Engineer: The target is a putative cellobiose-specific PTS system IIA component from Bacillota: MDEKTVEQSMQLILHSGTGRSAVIEAIQVLAQDHDIEKARKSIEAAGQEIGKAHDIQTAMMSAECDGQPVEKSILLIHAQDHFMTSLAVRDMAKLMVDLYEDLKKG

The starting nanobody, numbered sequentially along its chain, is: QVQLVESGGALVQPGGSLRLSCAASGFTSGLTYMRWYRQAPGKEREWVAGILIIGGSTSYEDSVEGRFTISRDDARNTVYLQMNSLKPEDTAVYYCTKFVEDFETFKVSDYWGQGTQVTVSS

This is the structural model for those sequences.
Amino acid sequence: MDEKTVEQSMQLILHSGTGRSAVIEAIQVLAQDHDIEKARKSIEAAGQEIGKAHDIQTAMMSAECDGQPVEKSILLIHAQDHFMTSLAVRDMAKLMVDLYEDLKKG
Amino acid sequence: QVQLVESGGALVQPGGSLRLSCAASGFTSGLTYMRWYRQAPGKEREWVAGILIIGGSTSYEDSVEGRFTISRDDARNTVYLQMNSLKPEDTAVYYCTKFVEDFETFKVSDYWGQGTQVTVSS
Repeated sequence: MDEKTVEQSMQLILHSGTGRSAVIEAIQVLAQDHDIEKARKSIEAAGQEIGKAHDIQTAMMSAECDGQPVEKSILLIHAQDHFMTSLAVRDMAKLMVDLYEDLKKG
Repeated sequence: QVQLVESGGALVQPGGSLRLSCAASGFTSGLTYMRWYRQAPGKEREWVAGILIIGGSTSYEDSVEGRFTISRDDARNTVYLQMNSLKPEDTAVYYCTKFVEDFETFKVSDYWGQGTQVTVSS
């Protein structure tokens, strides 16, 4: 397995997983303190962490499109799953905060 | 709580060798990736080397490949960085880091040590 692909995969997992965990925590805290603005700020900060993973993914995609593909492996596939699920969780958390706000008005 | 303790930093002459140690409070059953980073004065931290505990795959930053070797002793929960052919540009505080992804929950954790100083100077 290519040494650079291992490091890139682990960086994808780190940034994606760190961001996803922070998003989940923001919702858990919202359920306890009911502070909508704090939850939105926390999700935005977590999104910046996921953005670091997005930059890595973009660089790998660009390199492949330029004829320099990375070595494919289960580790890389696992890292892609971390990245994509982090985006999904972030997007769902934003909707959950919006729903919570609407329910609080009701 | 996971603790990482680096040791072995010293002053050495150019061309010399040094071995750093990183004692961890345990390797978990998760996907564990141990790394060395370094930070020279006035510069950003940079990745140096990594070892994936499952399978033992190693990886290196280009400027240290062939000169540095990362290795492990699972019985002592310790990772080593053997540094040979040291250059003044290797002068930095060296940090050991432990990245873990839990196999069941997929939660990730990243732990950093306090650092050990390596100085390469005449």

Analyst: Every structure and every effect on binding described here is computed, not measured.

Engineer: Round 1 changes the binder in all three CDRs: Y33->V, L52->V and F106->I. What happens?

Analyst: Together they are predicted to diminish binding. In the starting binder, Y33 lies against target V6 and M10 and hydrogen-bonds to E7, L52 also meets target M10, and F106 rests on target H78. The variant cannot be placed reliably. Smaller side chains may leave gaps, but no single change can be blamed, and none is kept.

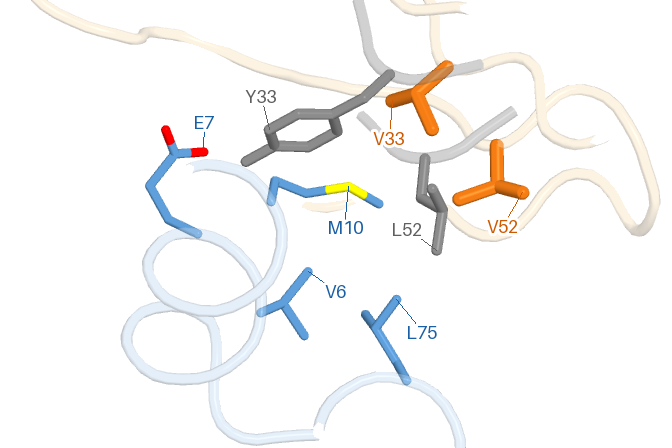
Binder changes Y33->V and L52->V, with old side chains gray, new ones orange, and target V6, E7, M10 and L75 blue. Only one of the repeated predictions is pictured each time, with dashes for its possible hydrogen bonds; only those that persist from model to model count as bonds in the text.

Engineer: What does F103->L in CDR3 do in round 2?

Analyst: Predicted binding stays about level. The phenylalanine has no consistent target contact and the leucine only grazes target H78, so this position seems peripheral. The start remains the running best.

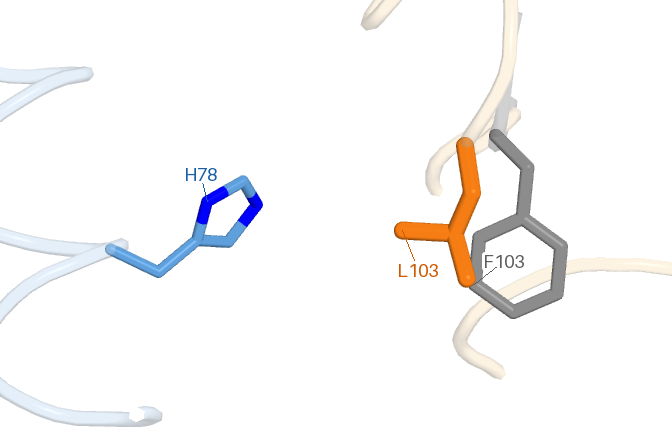
Binder change F103->L with target H78.

Engineer: And L52->Y in CDR2, in round 3?

Analyst: That is a predicted loss, so leucine stays. It sits against target M10, a natural partner for a nonpolar side chain, whereas the tyrosine variant has no dependable binding arrangement. A larger ring with a polar tip may not fit there.

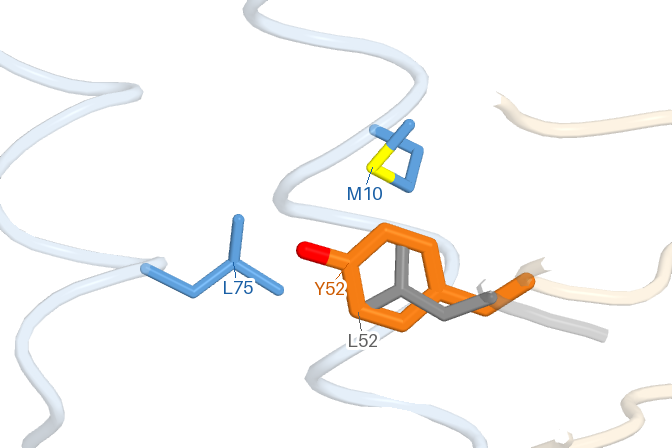
Binder change L52->Y with target M10 and L75.

Engineer: Round 4 tries S59->M, also in CDR2. How does it fare?

Analyst: It makes little predicted difference and is not kept. Serine touches target E3, and methionine reaches V6 as well, but that extra nonpolar contact apparently adds little.

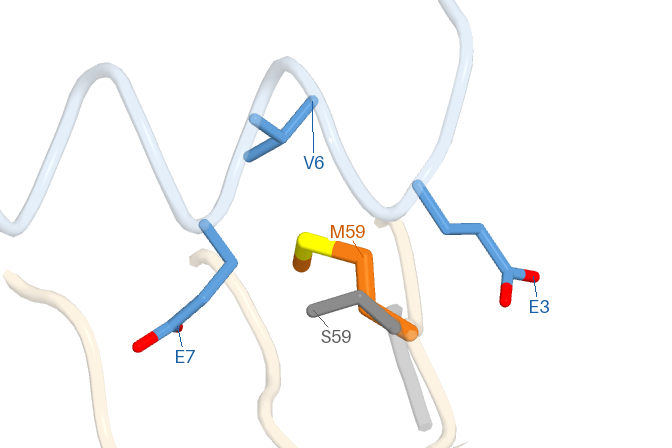
Binder change S59->M with target E3, V6 and E7.

Engineer: What about F106->G in CDR3, in round 5?

Analyst: Predicted binding is essentially unchanged. The ring's contact with target H78 disappears, and the glycine makes a backbone hydrogen bond to target R20. One may offset the other, or the ring may contribute little. The start is still the running best.

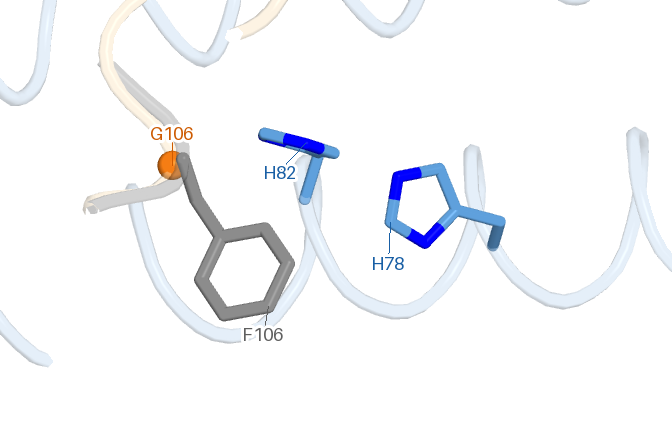
Binder change F106->G with target H78 and H82.

Engineer: Round 6 changes binder S59->E. What is the result?

Analyst: A large predicted gain, and this becomes the running best. Where serine only touches target E3, glutamate lies along K4 and V6 and hydrogen-bonds to the backbone of T5, V6 and E7. Those three residues begin a target helix. A helix's first turn has unpaired NH groups and a partial positive charge, so the carboxylate probably caps it. That would also explain why methionine, which has the reach but no carboxylate, makes no difference.

Nearby, binder R35 gains a salt bridge to target E7, binder W47 meets target K4, and binder E65 no longer sits near the similarly charged target E3. These shifts may contribute too.

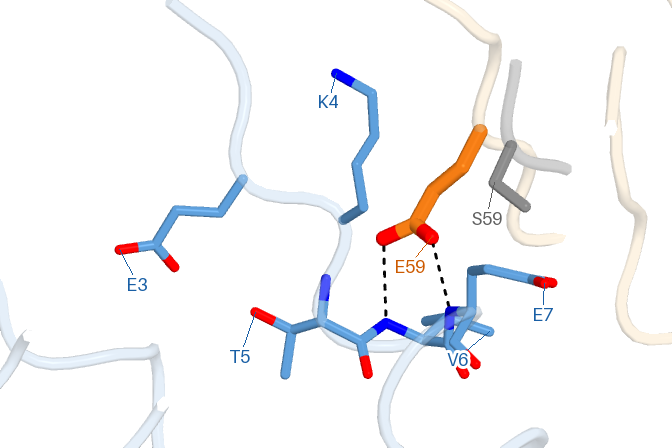
Binder change S59->E with target E3, K4, T5, V6 and E7.

Engineer: How does binder F106->Y do in round 7?

Analyst: The prediction is neutral, and the change is not carried forward. Either ring rests on target H78, and the added hydroxyl finds no new partner.

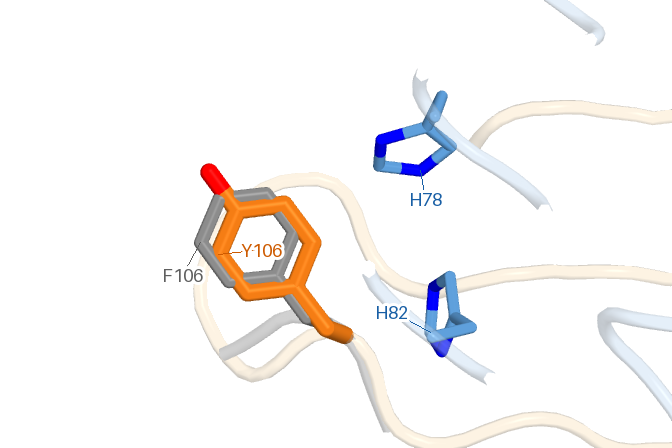
Binder change F106->Y with target H78 and H82.

Engineer: Round 8 brings D110->W in CDR3. What follows?

Analyst: It is predicted to diminish binding sharply, so aspartate stays. Binder D110 touches target L14, and although tryptophan might seem a good match for leucine, the variant yields no trustworthy complex. The indole may be too bulky, or the lost charge may matter.

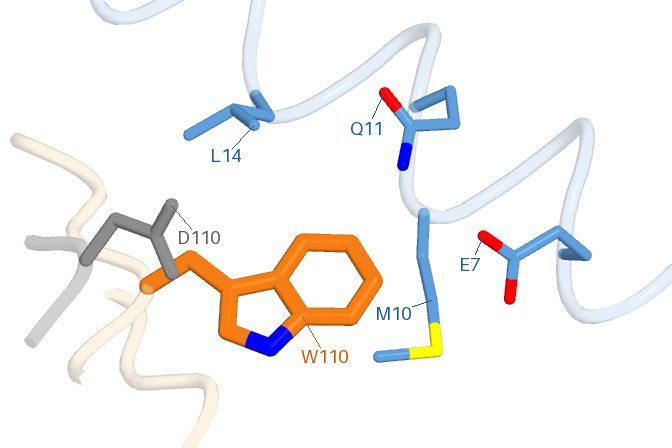
Binder change D110->W with target E7, M10, Q11 and L14.

Engineer: Round 9 combines L31->T and R35->T in CDR1 with F99->Y in CDR3. What is the effect?

Analyst: A large predicted loss, and all three are dropped. In the running best, binder L31 touches target M10, binder R35 pairs with target E7, and binder F99 covers target M10, I13 and L14. The variant's position on the target is uncertain. Removing a salt bridge while bringing hydroxyls to a nonpolar patch is plausibly costly, but the effects cannot be separated.

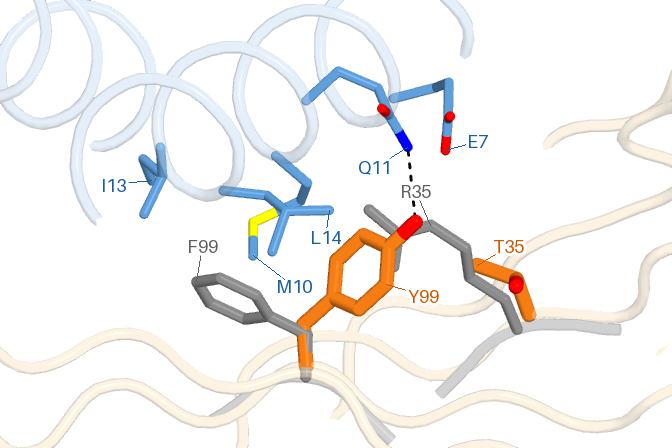
Binder changes F99->Y and R35->T with target E7, M10, Q11, I13 and L14.

Engineer: And round 10, with E101->K in CDR3?

Analyst: This is predicted to diminish binding greatly, so glutamate stays. It nestles against target H78 and H82 and hydrogen-bonds to both. Lysine reverses the charge and cannot accept hydrogen bonds with its side chain, which may be why no convincing complex emerges.

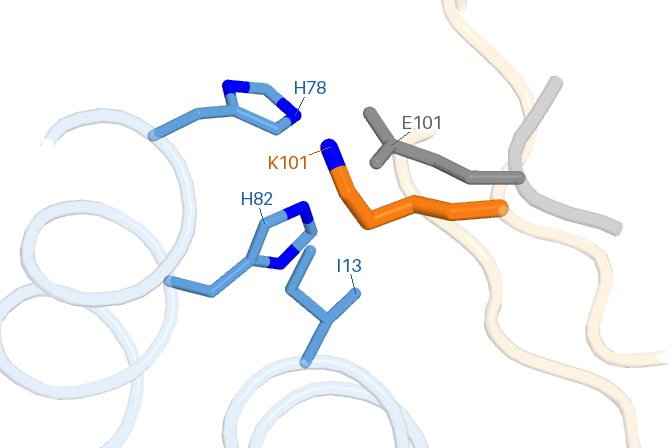
Binder change E101->K, overlaid on the earlier design's pose, with target I13, H78 and H82.

Engineer: What comes of binder F99->I in round 11?

Analyst: It is predicted to boost binding and joins the running best. Phenylalanine contacts target M10, I13 and L14; isoleucine keeps M10 and L14, while binder V108 picks up target I13. A more compact nonpolar side chain may let CDR3 settle better against the helix. The contacts do not fully explain the gain, though: binder E101 loses its packing against target H82, and binder D62 comes near the like charge of target D2.

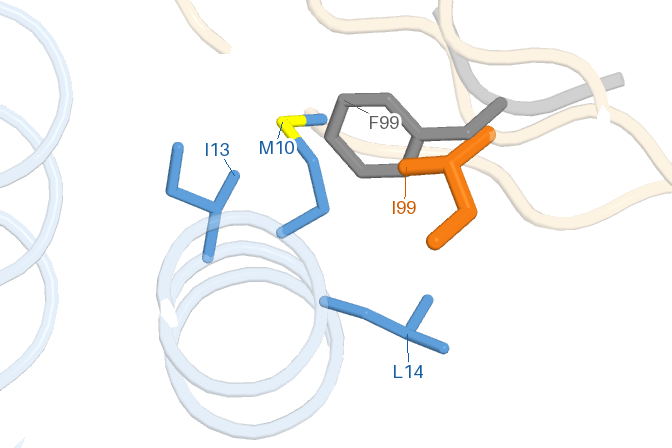
Binder change F99->I with target M10, I13 and L14.

Engineer: Round 12 makes the CDR1 change Y33->V alone. How does it go?

Analyst: The result is a predicted loss, so tyrosine stays. It spans target V6, E7 and M10 and hydrogen-bonds to E7, while valine reaches only M10. Binder E101 regains its packing against target H82, apparently without making up the difference. This suggests that Y33->V also contributes to the loss in round 1.

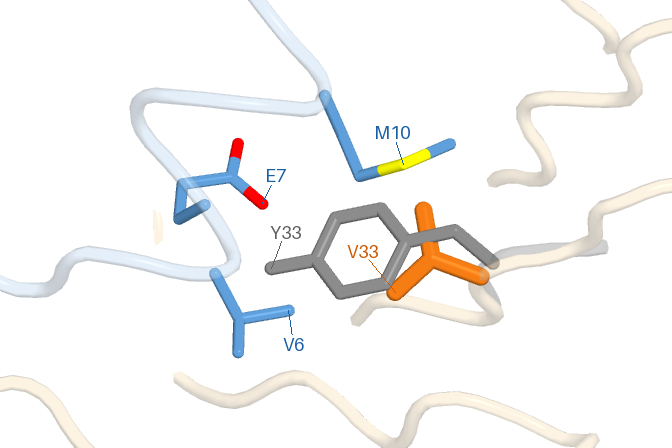
Binder change Y33->V with target V6, E7 and M10.

Engineer: Round 13 combines F106->Y, K107->V and D110->E in CDR3. What do they do?

Analyst: They give a predicted gain, and all three enter the running best. Each position keeps its partner: binder 106 rests on target H78, 107 only brushes target S21, and 110 touches target L14. Elsewhere, binder E101 recovers its packing against target H82. The loop may sit a little better, but such similar contacts leave the cause unclear. F106->Y alone is neutral in the earlier design of round 7, and no one change can take the credit here.

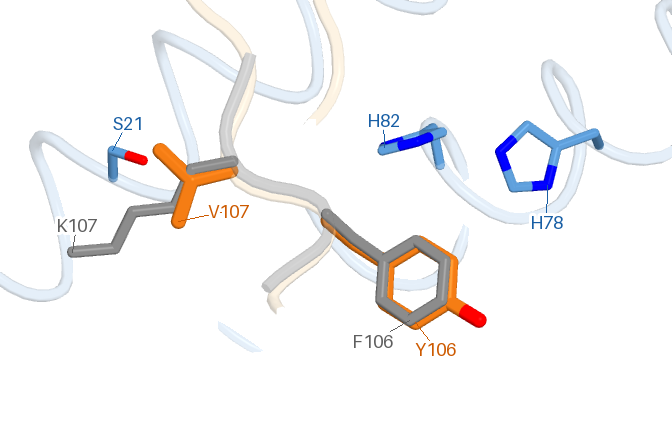
Binder changes F106->Y and K107->V with target S21, H78 and H82.

Engineer: What about binder E101->Y in round 14?

Analyst: The predicted loss is large, and the change is discarded. Glutamate hydrogen-bonds to target H78 and H82, whereas the tyrosine variant cannot be positioned with confidence. Since lysine also fares badly, a compact carboxylate able to engage both histidines seems to be what suits this site.

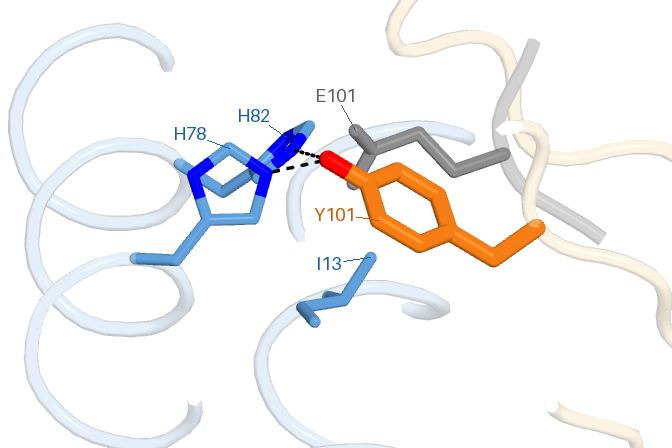
Binder change E101->Y with target I13, H78 and H82.

Engineer: Round 15 changes binder E59->D, I99->V and V108->A. How does that compare?

Analyst: The set is predicted to diminish binding substantially and is not kept. All three side chains get shorter. Aspartate still bonds to the backbone of target V6 and E7 but misses T5, and its packing shifts from V6 to E7. Valine keeps target L14 but loses M10. Alanine keeps target I13 but loses L14 and G17.

New contacts from binder L31 to target M10 and binder E101 to target I13 do not appear to compensate. Lost reach is a likely cause, though each change's share is unknown.

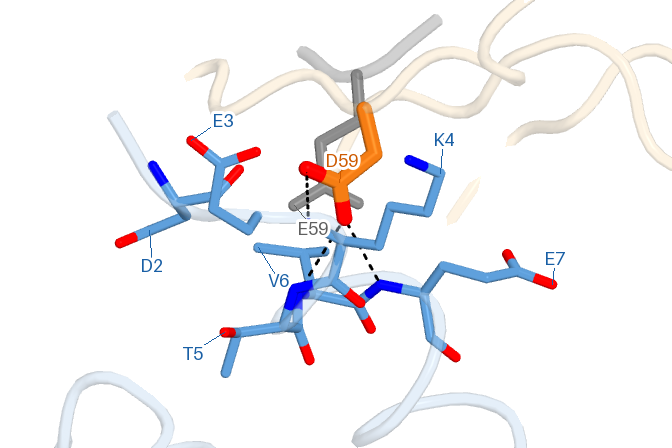
Binder change E59->D with target D2, E3, K4, T5, V6 and E7.

Engineer: And binder Y33->W in round 16?

Analyst: It brings a large predicted loss, so tyrosine stays. Tryptophan keeps target M10 and reaches I13, but gives up V6 and E7, including the hydrogen bond. Binder R35 gains contact with target M10, yet binder W47 and E59 both lose their packing against target K4, and W47 loses its hydrogen bond to target E7. The larger ring seems to unsettle its neighbours. Considering valine too, tyrosine appears to offer both a suitable size and a useful hydroxyl.

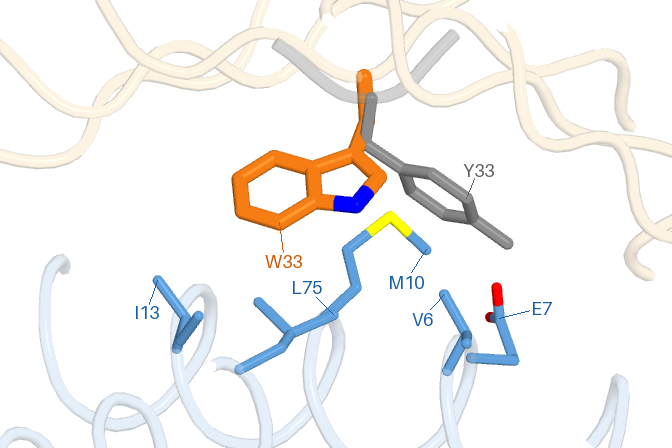
Binder change Y33->W with target V6, E7, M10, I13 and L75.

Engineer: Which design is best overall?

Analyst: The one from round 13, carrying S59->E, F99->I, F106->Y, K107->V and D110->E. It shows a large predicted gain over the start, and its interface is modelled with confidence.

Its sequence is: QVQLVESGGALVQPGGSLRLSCAASGFTSGLTYMRWYRQAPGKEREWVAGILIIGGSTEYEDSVEGRFTISRDDARNTVYLQMNSLKPEDTAVYYCTKIVEDFETYVVSEYWGQGTQVTVSS

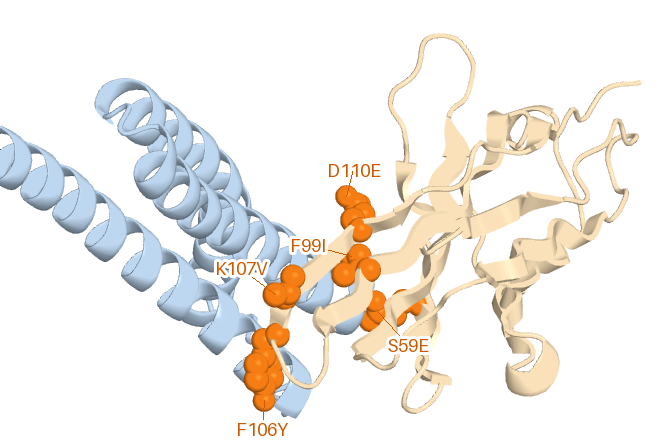
The whole final complex, with the target pale blue, the binder pale orange and side chains that differ from the start as orange spheres.

Engineer: So what does this target want from a binder?

Analyst: The predictions favor two glutamate anchors with nonpolar packing between them. Binder E59 bonds to the backbone of target T5, V6 and E7 at the start of a helix, and binder E101 engages target H78 and H82. In between, medium-sized branched side chains at binder I99 and V108 cover target M10, I13 and L14, with isoleucine preferred to phenylalanine at 99. Binder Y33 links that patch to target E7 through its ring and hydroxyl.

The framework also takes part, although it is never varied: binder W47 hydrogen-bonds to target E7, and binder Y60 and D62 engage target K4. Binder 103 and 106 tolerate the single changes tried.

The predictions disfavor lysine or tyrosine at binder 101, valine or tryptophan at 33, tyrosine at 52 and tryptophan at 110. They also weigh against shortening 59, 99 and 108 together, and against combining threonines at 31 and 35 with tyrosine at 99.